# A nanobody against a Gilvimarinus antitoxin-domain protein

Just past the end of a helix, a phenylalanine sits on a loop, with hydrophobic neighbors on one side and polar ones on the other. It belongs to our target, an antitoxin Xre/MbcA/ParS-like toxin-binding domain-containing protein from Gilvimarinus. Every structure we will discuss is generated by a model, and every effect on binding is predicted from those structures rather than measured.

Here is the target: MNRAAENILTRWGISPSDQRLILGVPESENAYEEKGEYIIAIDDALKRLFENPKNIDQFMTMKNYNPPFCGLRPIDLLLSGDIRDFKKAWLAINAVARGHL

And here is the starting nanobody: QVQLQESGGGLVQAGGSLRLSCAASGGTISNYNIGWFRQAPGKEREFVAASRGSGGSTYYADSVRGRFTISRDNAKNTVYLEMNSLKPEDTAVYYCAATYNNSIPVFDDDWYDFWGQGTQVTVSS

This is the structural model for those sequences.
């Protein structure tokens, strides 16, 4: 069970209903586990990107004007439930956290 | 992690000009919000100016609008604060601050992650 990812989404302030849209259901789905791994990786990148707890916890739910978010909240990209959007969000955040952007 | 270093402060007579620099290392700041704040002795730190990244808008406190200009040199990974028509009331330690979160209220110093050590600006009458 990907309990760590659900705990992260809760800390970001994501409702249980939106968590289900993001992760899907936990019943033996490879997609559920893979999405959870992206959530964990994104949170790790946020902790490298920010020192301020407000930014770590709220970045995903605040509008972001940089690509690929283009004025949406980063979490809005994940609401599609499409693993390609998870990867897109992670790549963008991780690149900045590593000092590339 | 991003590290910031201010420079360019000093003593200047009223009506004079200074340009402050905020040089960044440990990460590229072209897409970061950069804010300038200042703190005079015995006063709370106050907002001066901010620049959102990625071709974003600039913002100024009313007390400096028309006199101060914030700008960026992305090739040097540096943000500037050009201060003209300086007044004794501008005397303060000036700090630059940064965050990648570009939707913050730019005037609220509680949202910034990384801070420089500050540079003293003294405006004599």
């Amino acid at each position: 069970m990907n309990r760590a990812a659900e705990n992260i989404l809760t800390r970001w302030g994501i409702s249980p209903s939106d968590q289900r849209l993001i992760l899907g259901v936990p019943e033996s789905e490879n997609a559920y586990e893979e999405k959870g791994e992206y959530i964990i990786a994104i949170d790790d990148a946020l902790k490298r990107l920010f020192e301020n707890p407000k930014n770590i916890d709220q970045f995903m739910t605040m509008k972001n004007y940089n690509p690929p978010f283009c004025g949406l909240r980063p979490i809005d990209l994940l609401l599609s439930g499409d693993i390609r959007d998870f990867k897109k969000a992670w790549l963008a955040i991780n690149a900045v956290a590593r000092g590339h952007l | 992690q991003v590290q910031l270093q201010e420079s360019g402060g000093g003593l200047v007579q009223a009506g004079g000009s200074l340009r402050l620099s905020c040089a960044a290392s440990g990460g590229t700041i072209s897409n970061y919000n950069i804010g300038w704040f200042r703190q005079a002795p015995g006063k709370e730190r106050e907002f001066v100016a901010a620049s959102r990244g990625s071709g974003g808008s600039t913002y100024y406190a009313d007390s400096v609008r028309g006199r101060f200009t914030i700008s960026r040199d992305n090739a040097k990974n540096t943000v500037y604060l050009e201060m003209n028509s300086l007044k004794p009331e501008d005397t303060a330690v000036y700090y630059c601050a940064a965050t990648y979160n570009n939707s913050i209220p730019v005037f609220d110093d509680d949202w910034y992650d990384f801070w420089g050590q500050g540079t003293q600006v003294t405006v004599s009458s």

Numbering is sequential along each chain rather than by an antibody scheme, which makes our phenylalanine target F50. Substitutions are always in the binder, and each variant is compared with the working design, the best one so far.

## CDR3 and the surface around target F50

We begin with Y to V at position 100, S to Q at 103 and D to V at 113, all in CDR3. Y100 lies against target L49, F50, F59 and V96 and hydrogen-bonds to N66. S103 bonds to the target's K63 backbone, and D113 to its N55 and the backbone of E51 and N52.

The predicted effect on binding is detrimental, and the model cannot place the binder reliably. Valine offers neither tyrosine's ring nor aspartate's hydrogen bonds, but we cannot separate the three changes.

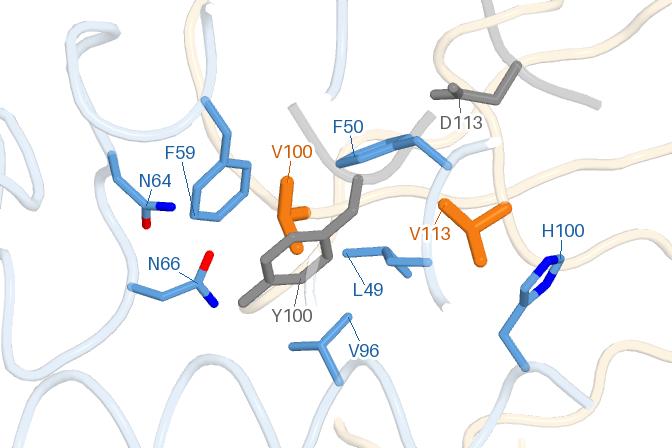
Y to V at position 100 and D to V at 113 near target L49, F50, F59 and V96, with old side chains gray, new ones orange and target residues blue. Each close-up shows one of several predicted models, with close polar atoms joined by dashes; some don't hold up in repeat predictions, and the text doesn't count them.

Now take I to V at position 104, where the isoleucine only grazes target N55 and M62. Incorporating it is expected to reduce affinity. The valine rests against M62, but while some contacts form elsewhere, binder T99 loses its bond to target N55 and binder Y32 leaves target V96. Perhaps the smaller side chain lets the loop settle differently.

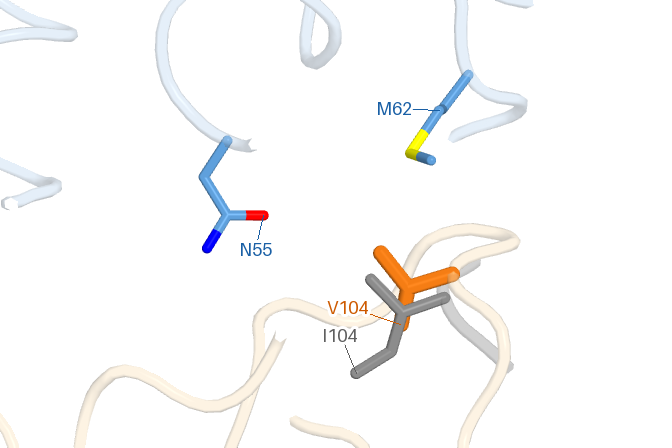
I to V at position 104, beside target N55 and M62.

Next come S to A at position 54, Y to D at 100 and W to F at 111. S54, in CDR2, brushes target N66, Y100 covers the hydrophobic patch, and W111, in CDR3, lies along target K54, N55, Q58 and M62.

Predicted affinity falls sharply, and no dependable complex emerges. Burying a charge among hydrophobic residues is a plausible cause, though the smaller ring at 111 may also matter.

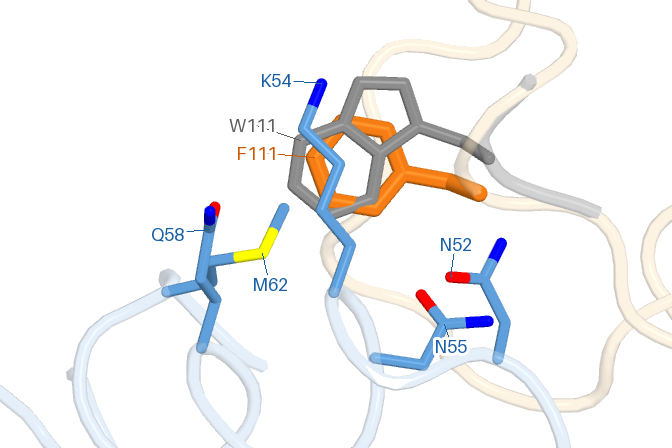
W to F at position 111, with target K54, N55, Q58 and M62.

Consider N to D at position 33, T to I at 99 and S to G at 103. N33, in CDR1, has no lasting partner, while T99 bonds to target N55 and S103 to the K63 backbone.

This combination is predicted to impair binding severely, and the model leaves the binder's position uncertain. A new charge, a lost hydroxyl at 99 and a more flexible loop are all possible explanations.

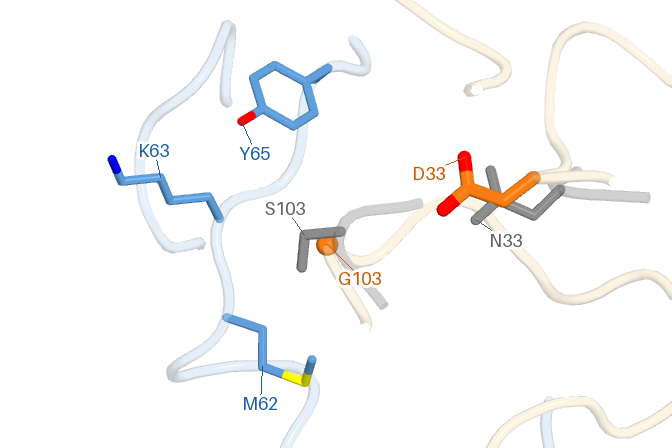
S to G at position 103 and N to D at 33, with target M62, K63 and Y65.

## Around target N66 and the neighboring patch

We return to the serine that brushes target N66, with S to W at position 54 alone. If tested, this variant is expected to come out ahead of the working design. The tryptophan hydrogen-bonds to N66 and lies against both N66 and P67. Its broad ring likely covers surface that serine cannot reach, so we carry W54 forward.

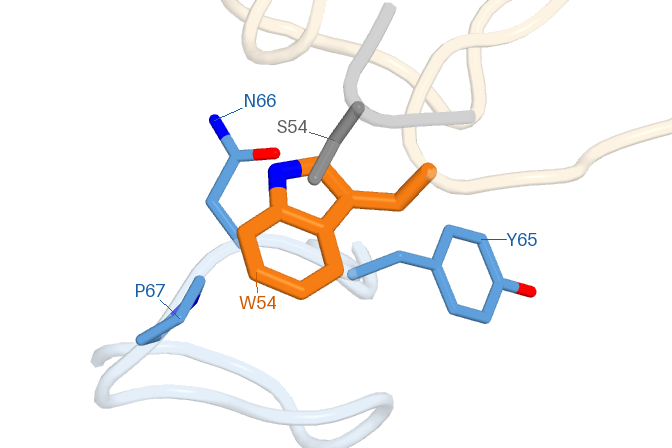
S to W at position 54, beside target Y65, N66 and P67.

On that background we try W to T at position 54, Y to L at 100 and S to H at 103. These residues meet the target's N66 and P67, its hydrophobic patch and its K63, respectively.

With all three in place, the binder is predicted to bind far more loosely, and it has no trustworthy placement. Two large rings disappear together, which may explain it, although the histidine could contribute.

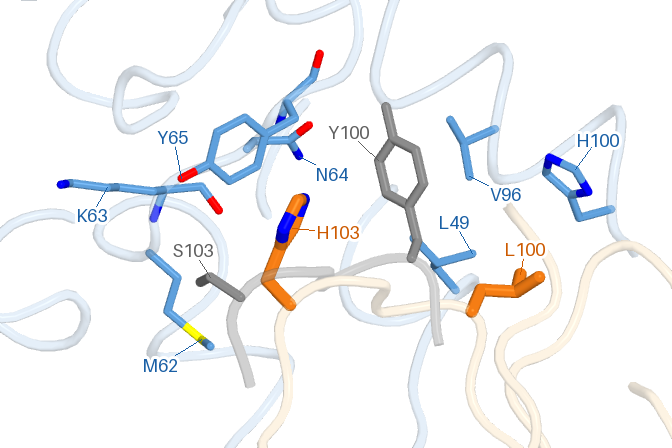
Y to L at position 100 and S to H at 103, with target L49, K63, Y65 and V96.

In CDR1 we make T to S at position 28, whose backbone now bonds to that of target L101. The predicted effect is neutral, and we keep threonine. Serine only skims L101, suggesting that this peripheral bond contributes little.

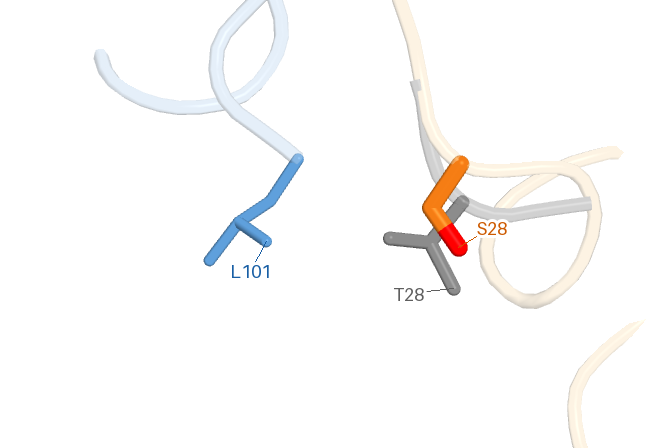
T to S at position 28, beside target L101.

Now we have Y to I at position 100, on its own. The tyrosine touches target L49, F50, F59, N66 and V96, and its backbone bonds to N64. Incorporating isoleucine is expected to reduce affinity greatly, and the model finds no convincing complex. Hydrophobicity alone seems insufficient, presumably because a short, branched side chain cannot span the patch as the ring does.

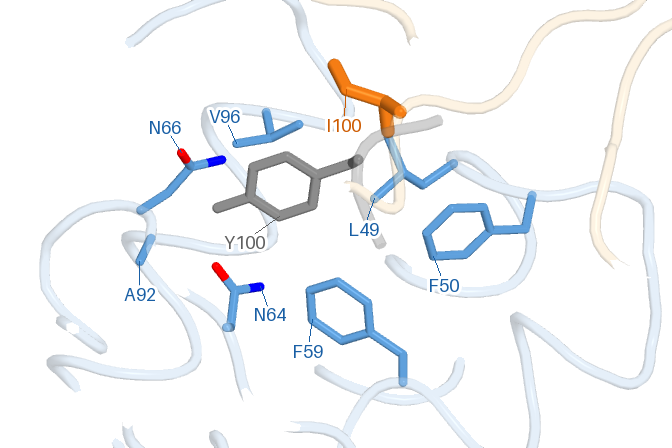
Y to I at position 100, among target L49, F50, F59 and V96.

The same tyrosine is replaced in Y to P at position 100. Relative to the working design, computed affinity decreases. Proline keeps target L49 and F50 but gives up F59, N64, N66 and V96, again suggesting that reach matters. The contacts do not explain why it does less harm than isoleucine.

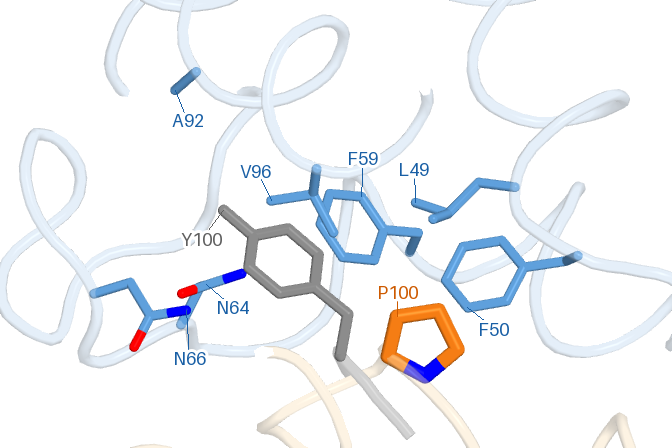
Y to P at position 100, among target L49, F50, F59 and V96.

Back in CDR1, we try N to Y at position 31. The asparagine rests on target N66 and bonds to it through its own backbone.

This substitution is predicted to improve binding by a wide margin. Tyrosine preserves those contacts and also reaches target L101, while binder Y32, T99 and N102 pick up contacts with target V96, N55 and N64, respectively. The ring likely adds hydrophobic packing and steadies the neighboring loops. Y31 joins W54 in the working design.

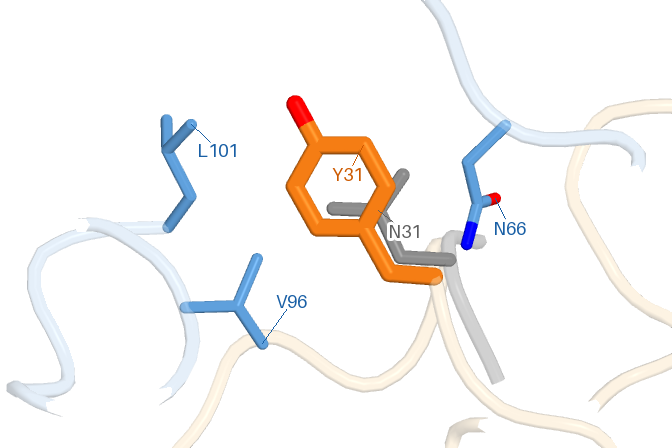
N to Y at position 31, with target N66, V96 and L101.

## The target's two loops, F50 to N52 and M62 to P67

Take D to S at position 113. The aspartate touches target F50 and bonds to N55 and the backbone of E51 and N52. In a test, we would expect this variant to come out behind the working design. Serine makes only glancing contact with F50 and N55, and those bonds vanish. A carboxylate can accept bonds from several donors at once, which a short hydroxyl probably cannot match.

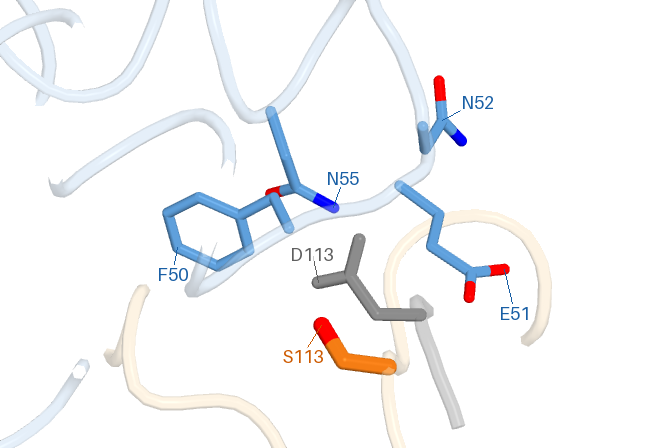
D to S at position 113, with target F50, E51, N52 and N55.

Next is W to M at position 54, where the ring now lies across target Y65, N66 and P67. With methionine there, the binder is predicted to bind much as before, so W54 stays. Methionine loses Y65 but retains N66 and P67, suggesting that this position needs bulk more than aromaticity.

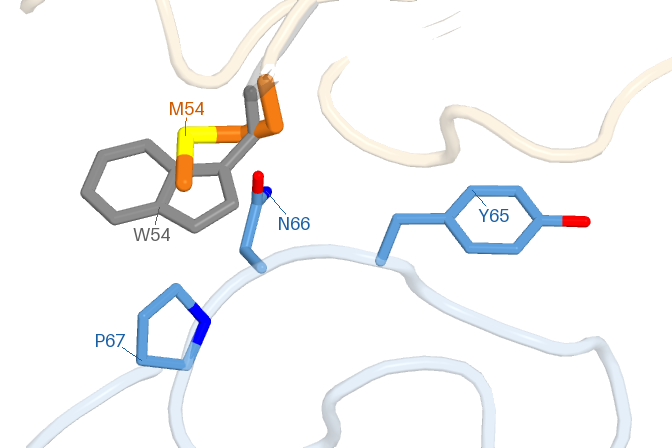
W to M at position 54, beside target Y65, N66 and P67.

Now consider N to D at position 102 in CDR3. The asparagine rests on target Y65 and bonds to N64, N66 and the Y65 backbone.

The predicted effect is strongly detrimental. Aspartate keeps the backbone bond and touches N64, but no longer bonds to N64 or N66. The shape is nearly unchanged, so the likely problem is trading an amide that can donate hydrogen bonds for a charge that cannot.

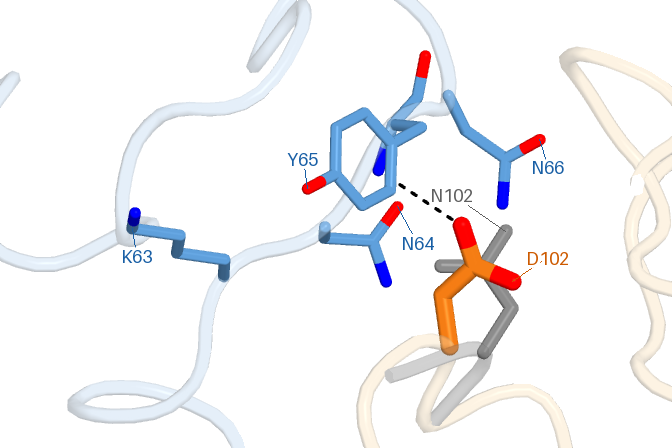
N to D at position 102, with target N64, Y65 and N66.

Next door we make N to Y at position 101. This asparagine sits against target F50, F59 and M62 and bonds to N55. Incorporating tyrosine is expected to reduce affinity steeply, and no reliable binding arrangement appears. Despite the aromatic neighbors, the space is probably too tight for a ring, and the amide that bonds to N55 is gone.

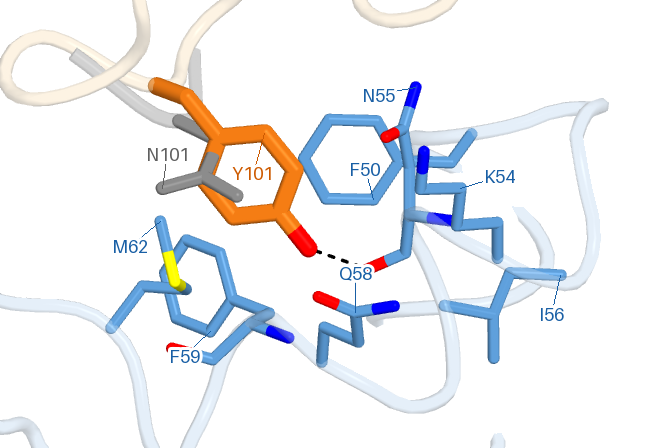
N to Y at position 101, among target F50, N55, F59 and M62.

Three CDR3 substitutions follow together: F to Y at position 107, D to E at 113 and F to K at 114. F107 has no persistent target contact, D113 holds its cluster of hydrogen bonds, and F114 leans on target E51.

Predicted affinity increases, and we carry all three forward. E113 reproduces the aspartate's contacts, while neither Y107 nor K114 touches the target steadily. A lysine near the acidic E51 may help electrostatically, but the contacts do not account for the gain.

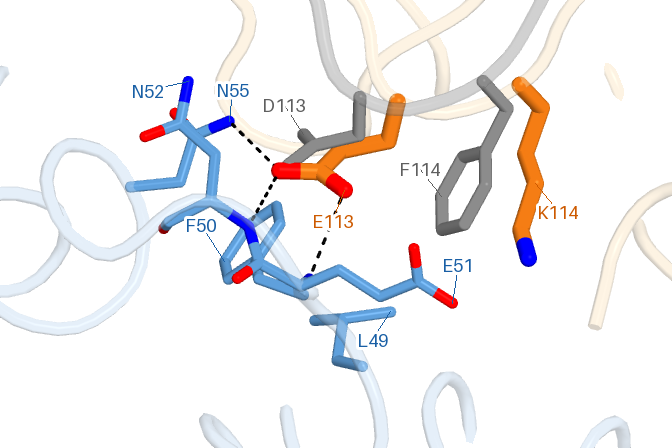
D to E at position 113 and F to K at 114, with target F50, E51, N52 and N55.

We then try G to T at position 26, Y to H at 31 and E to H at 113. G26, in CDR1, grazes target G99, Y31 meets N66 and L101, and E113 bonds to E51, N52 and N55.

Together these are predicted to weaken binding greatly. T26 has no steady partner, and H31 keeps the tyrosine's contacts. H113 touches target L49 and F50 but loses the hydrogen bonds, while binder Y100 comes away from those same two residues. Displacement by H113 is a reasonable suspect, though this variant does not isolate it.

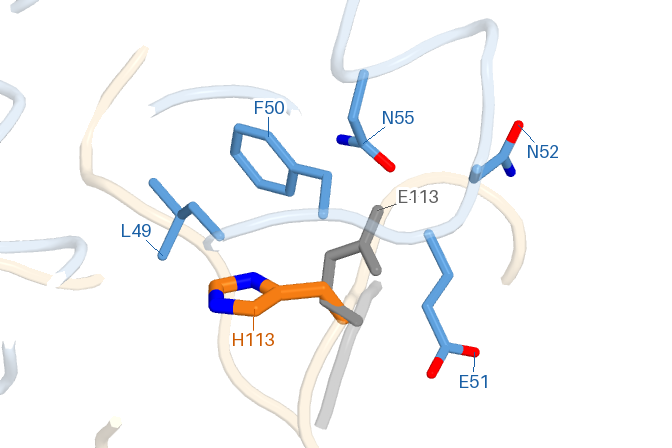
E to H at position 113, with target L49, F50, E51, N52 and N55.

Here is S to G at position 103, by itself. The serine touches target K63 and Y65 and bonds to the K63 backbone. If tested, this variant is expected to come out level with the working design, and we retain serine. Glycine bonds to K63 through its own backbone, so the side chain appears dispensable. That also makes G103 a less likely cause of the earlier drop alongside D33 and I99.

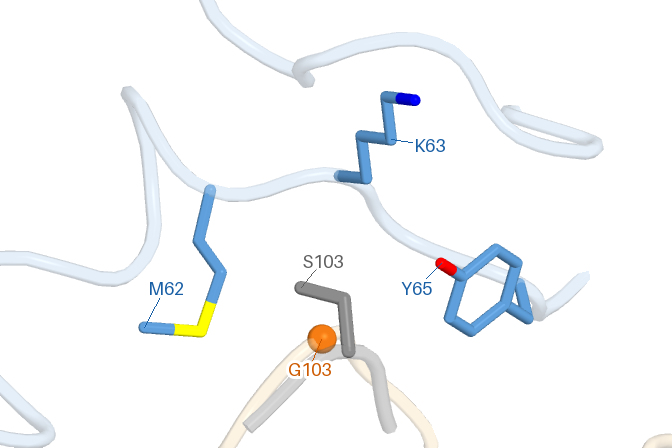
S to G at position 103, with target M62, K63 and Y65.

Now take E to D at position 113, where glutamate touches target F50 and bonds to E51, N52 and N55. With aspartate restored, the binder is predicted to bind about as before, and E113 stays. The same contacts form, and binder K114 gains a salt bridge to target E51. Either acid seems to serve, so the earlier gain more likely comes from Y107, K114 or both.

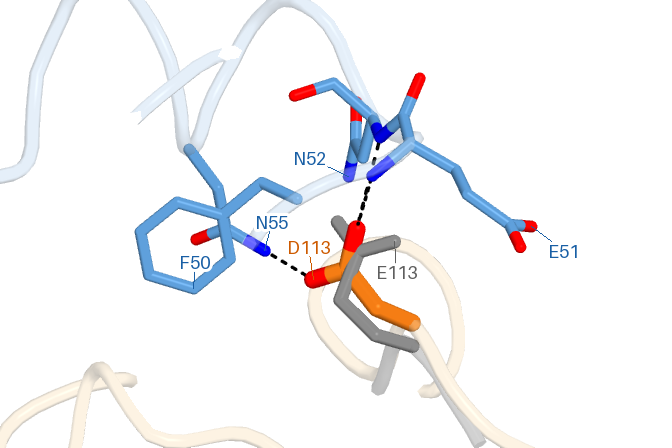
E to D at position 113, with target F50, E51, N52 and N55.

## The whole interface

The best design carries Y31, W54, Y107, E113 and K114. Its interface is modelled with confidence, and it is predicted to bind far better than the starting nanobody.

Here is its sequence: QVQLQESGGGLVQAGGSLRLSCAASGGTISYYNIGWFRQAPGKEREFVAASRGWGGSTYYADSVRGRFTISRDNAKNTVYLEMNSLKPEDTAVYYCAATYNNSIPVYDDDWYEKWGQGTQVTVSS

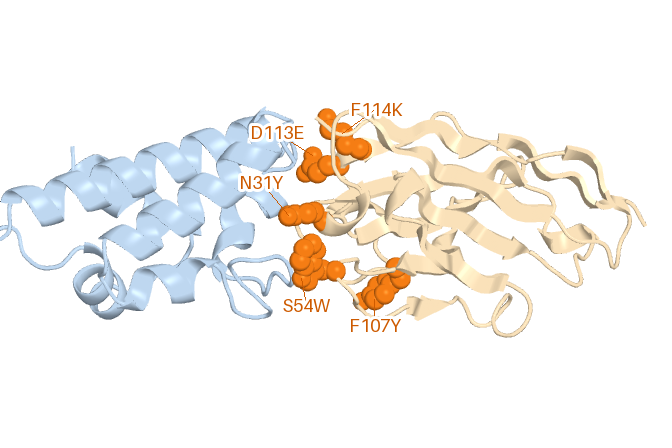
The final complex, with the target pale blue, the binder pale orange and side chains that differ from the start as orange spheres.

So what does this target want? The predictions favor a CDR3 core with tyrosine at 100 spanning target L49, F50, F59 and V96, followed by compact, neutral asparagines at 101 and 102 that bond to target N55 and the loop around Y65. They favor an acid at 113, either D or E, facing target N55 and the backbone of E51 and N52. Binder D110 and W111 also hold the target around K54 and N55, though neither is varied alone.

At the edges, the predictions favor larger side chains: tyrosine at 31 against target N66 and L101, and tryptophan or methionine at 54 over N66 and P67. Y107 and K114 are supported only as a pair, and positions 28 and 103 tolerate the smaller residues tried. What the predictions advise against is replacing the ring at 100 with a small or aliphatic side chain, crowding 101, charging 102, shortening I104 or removing the carboxylate at 113.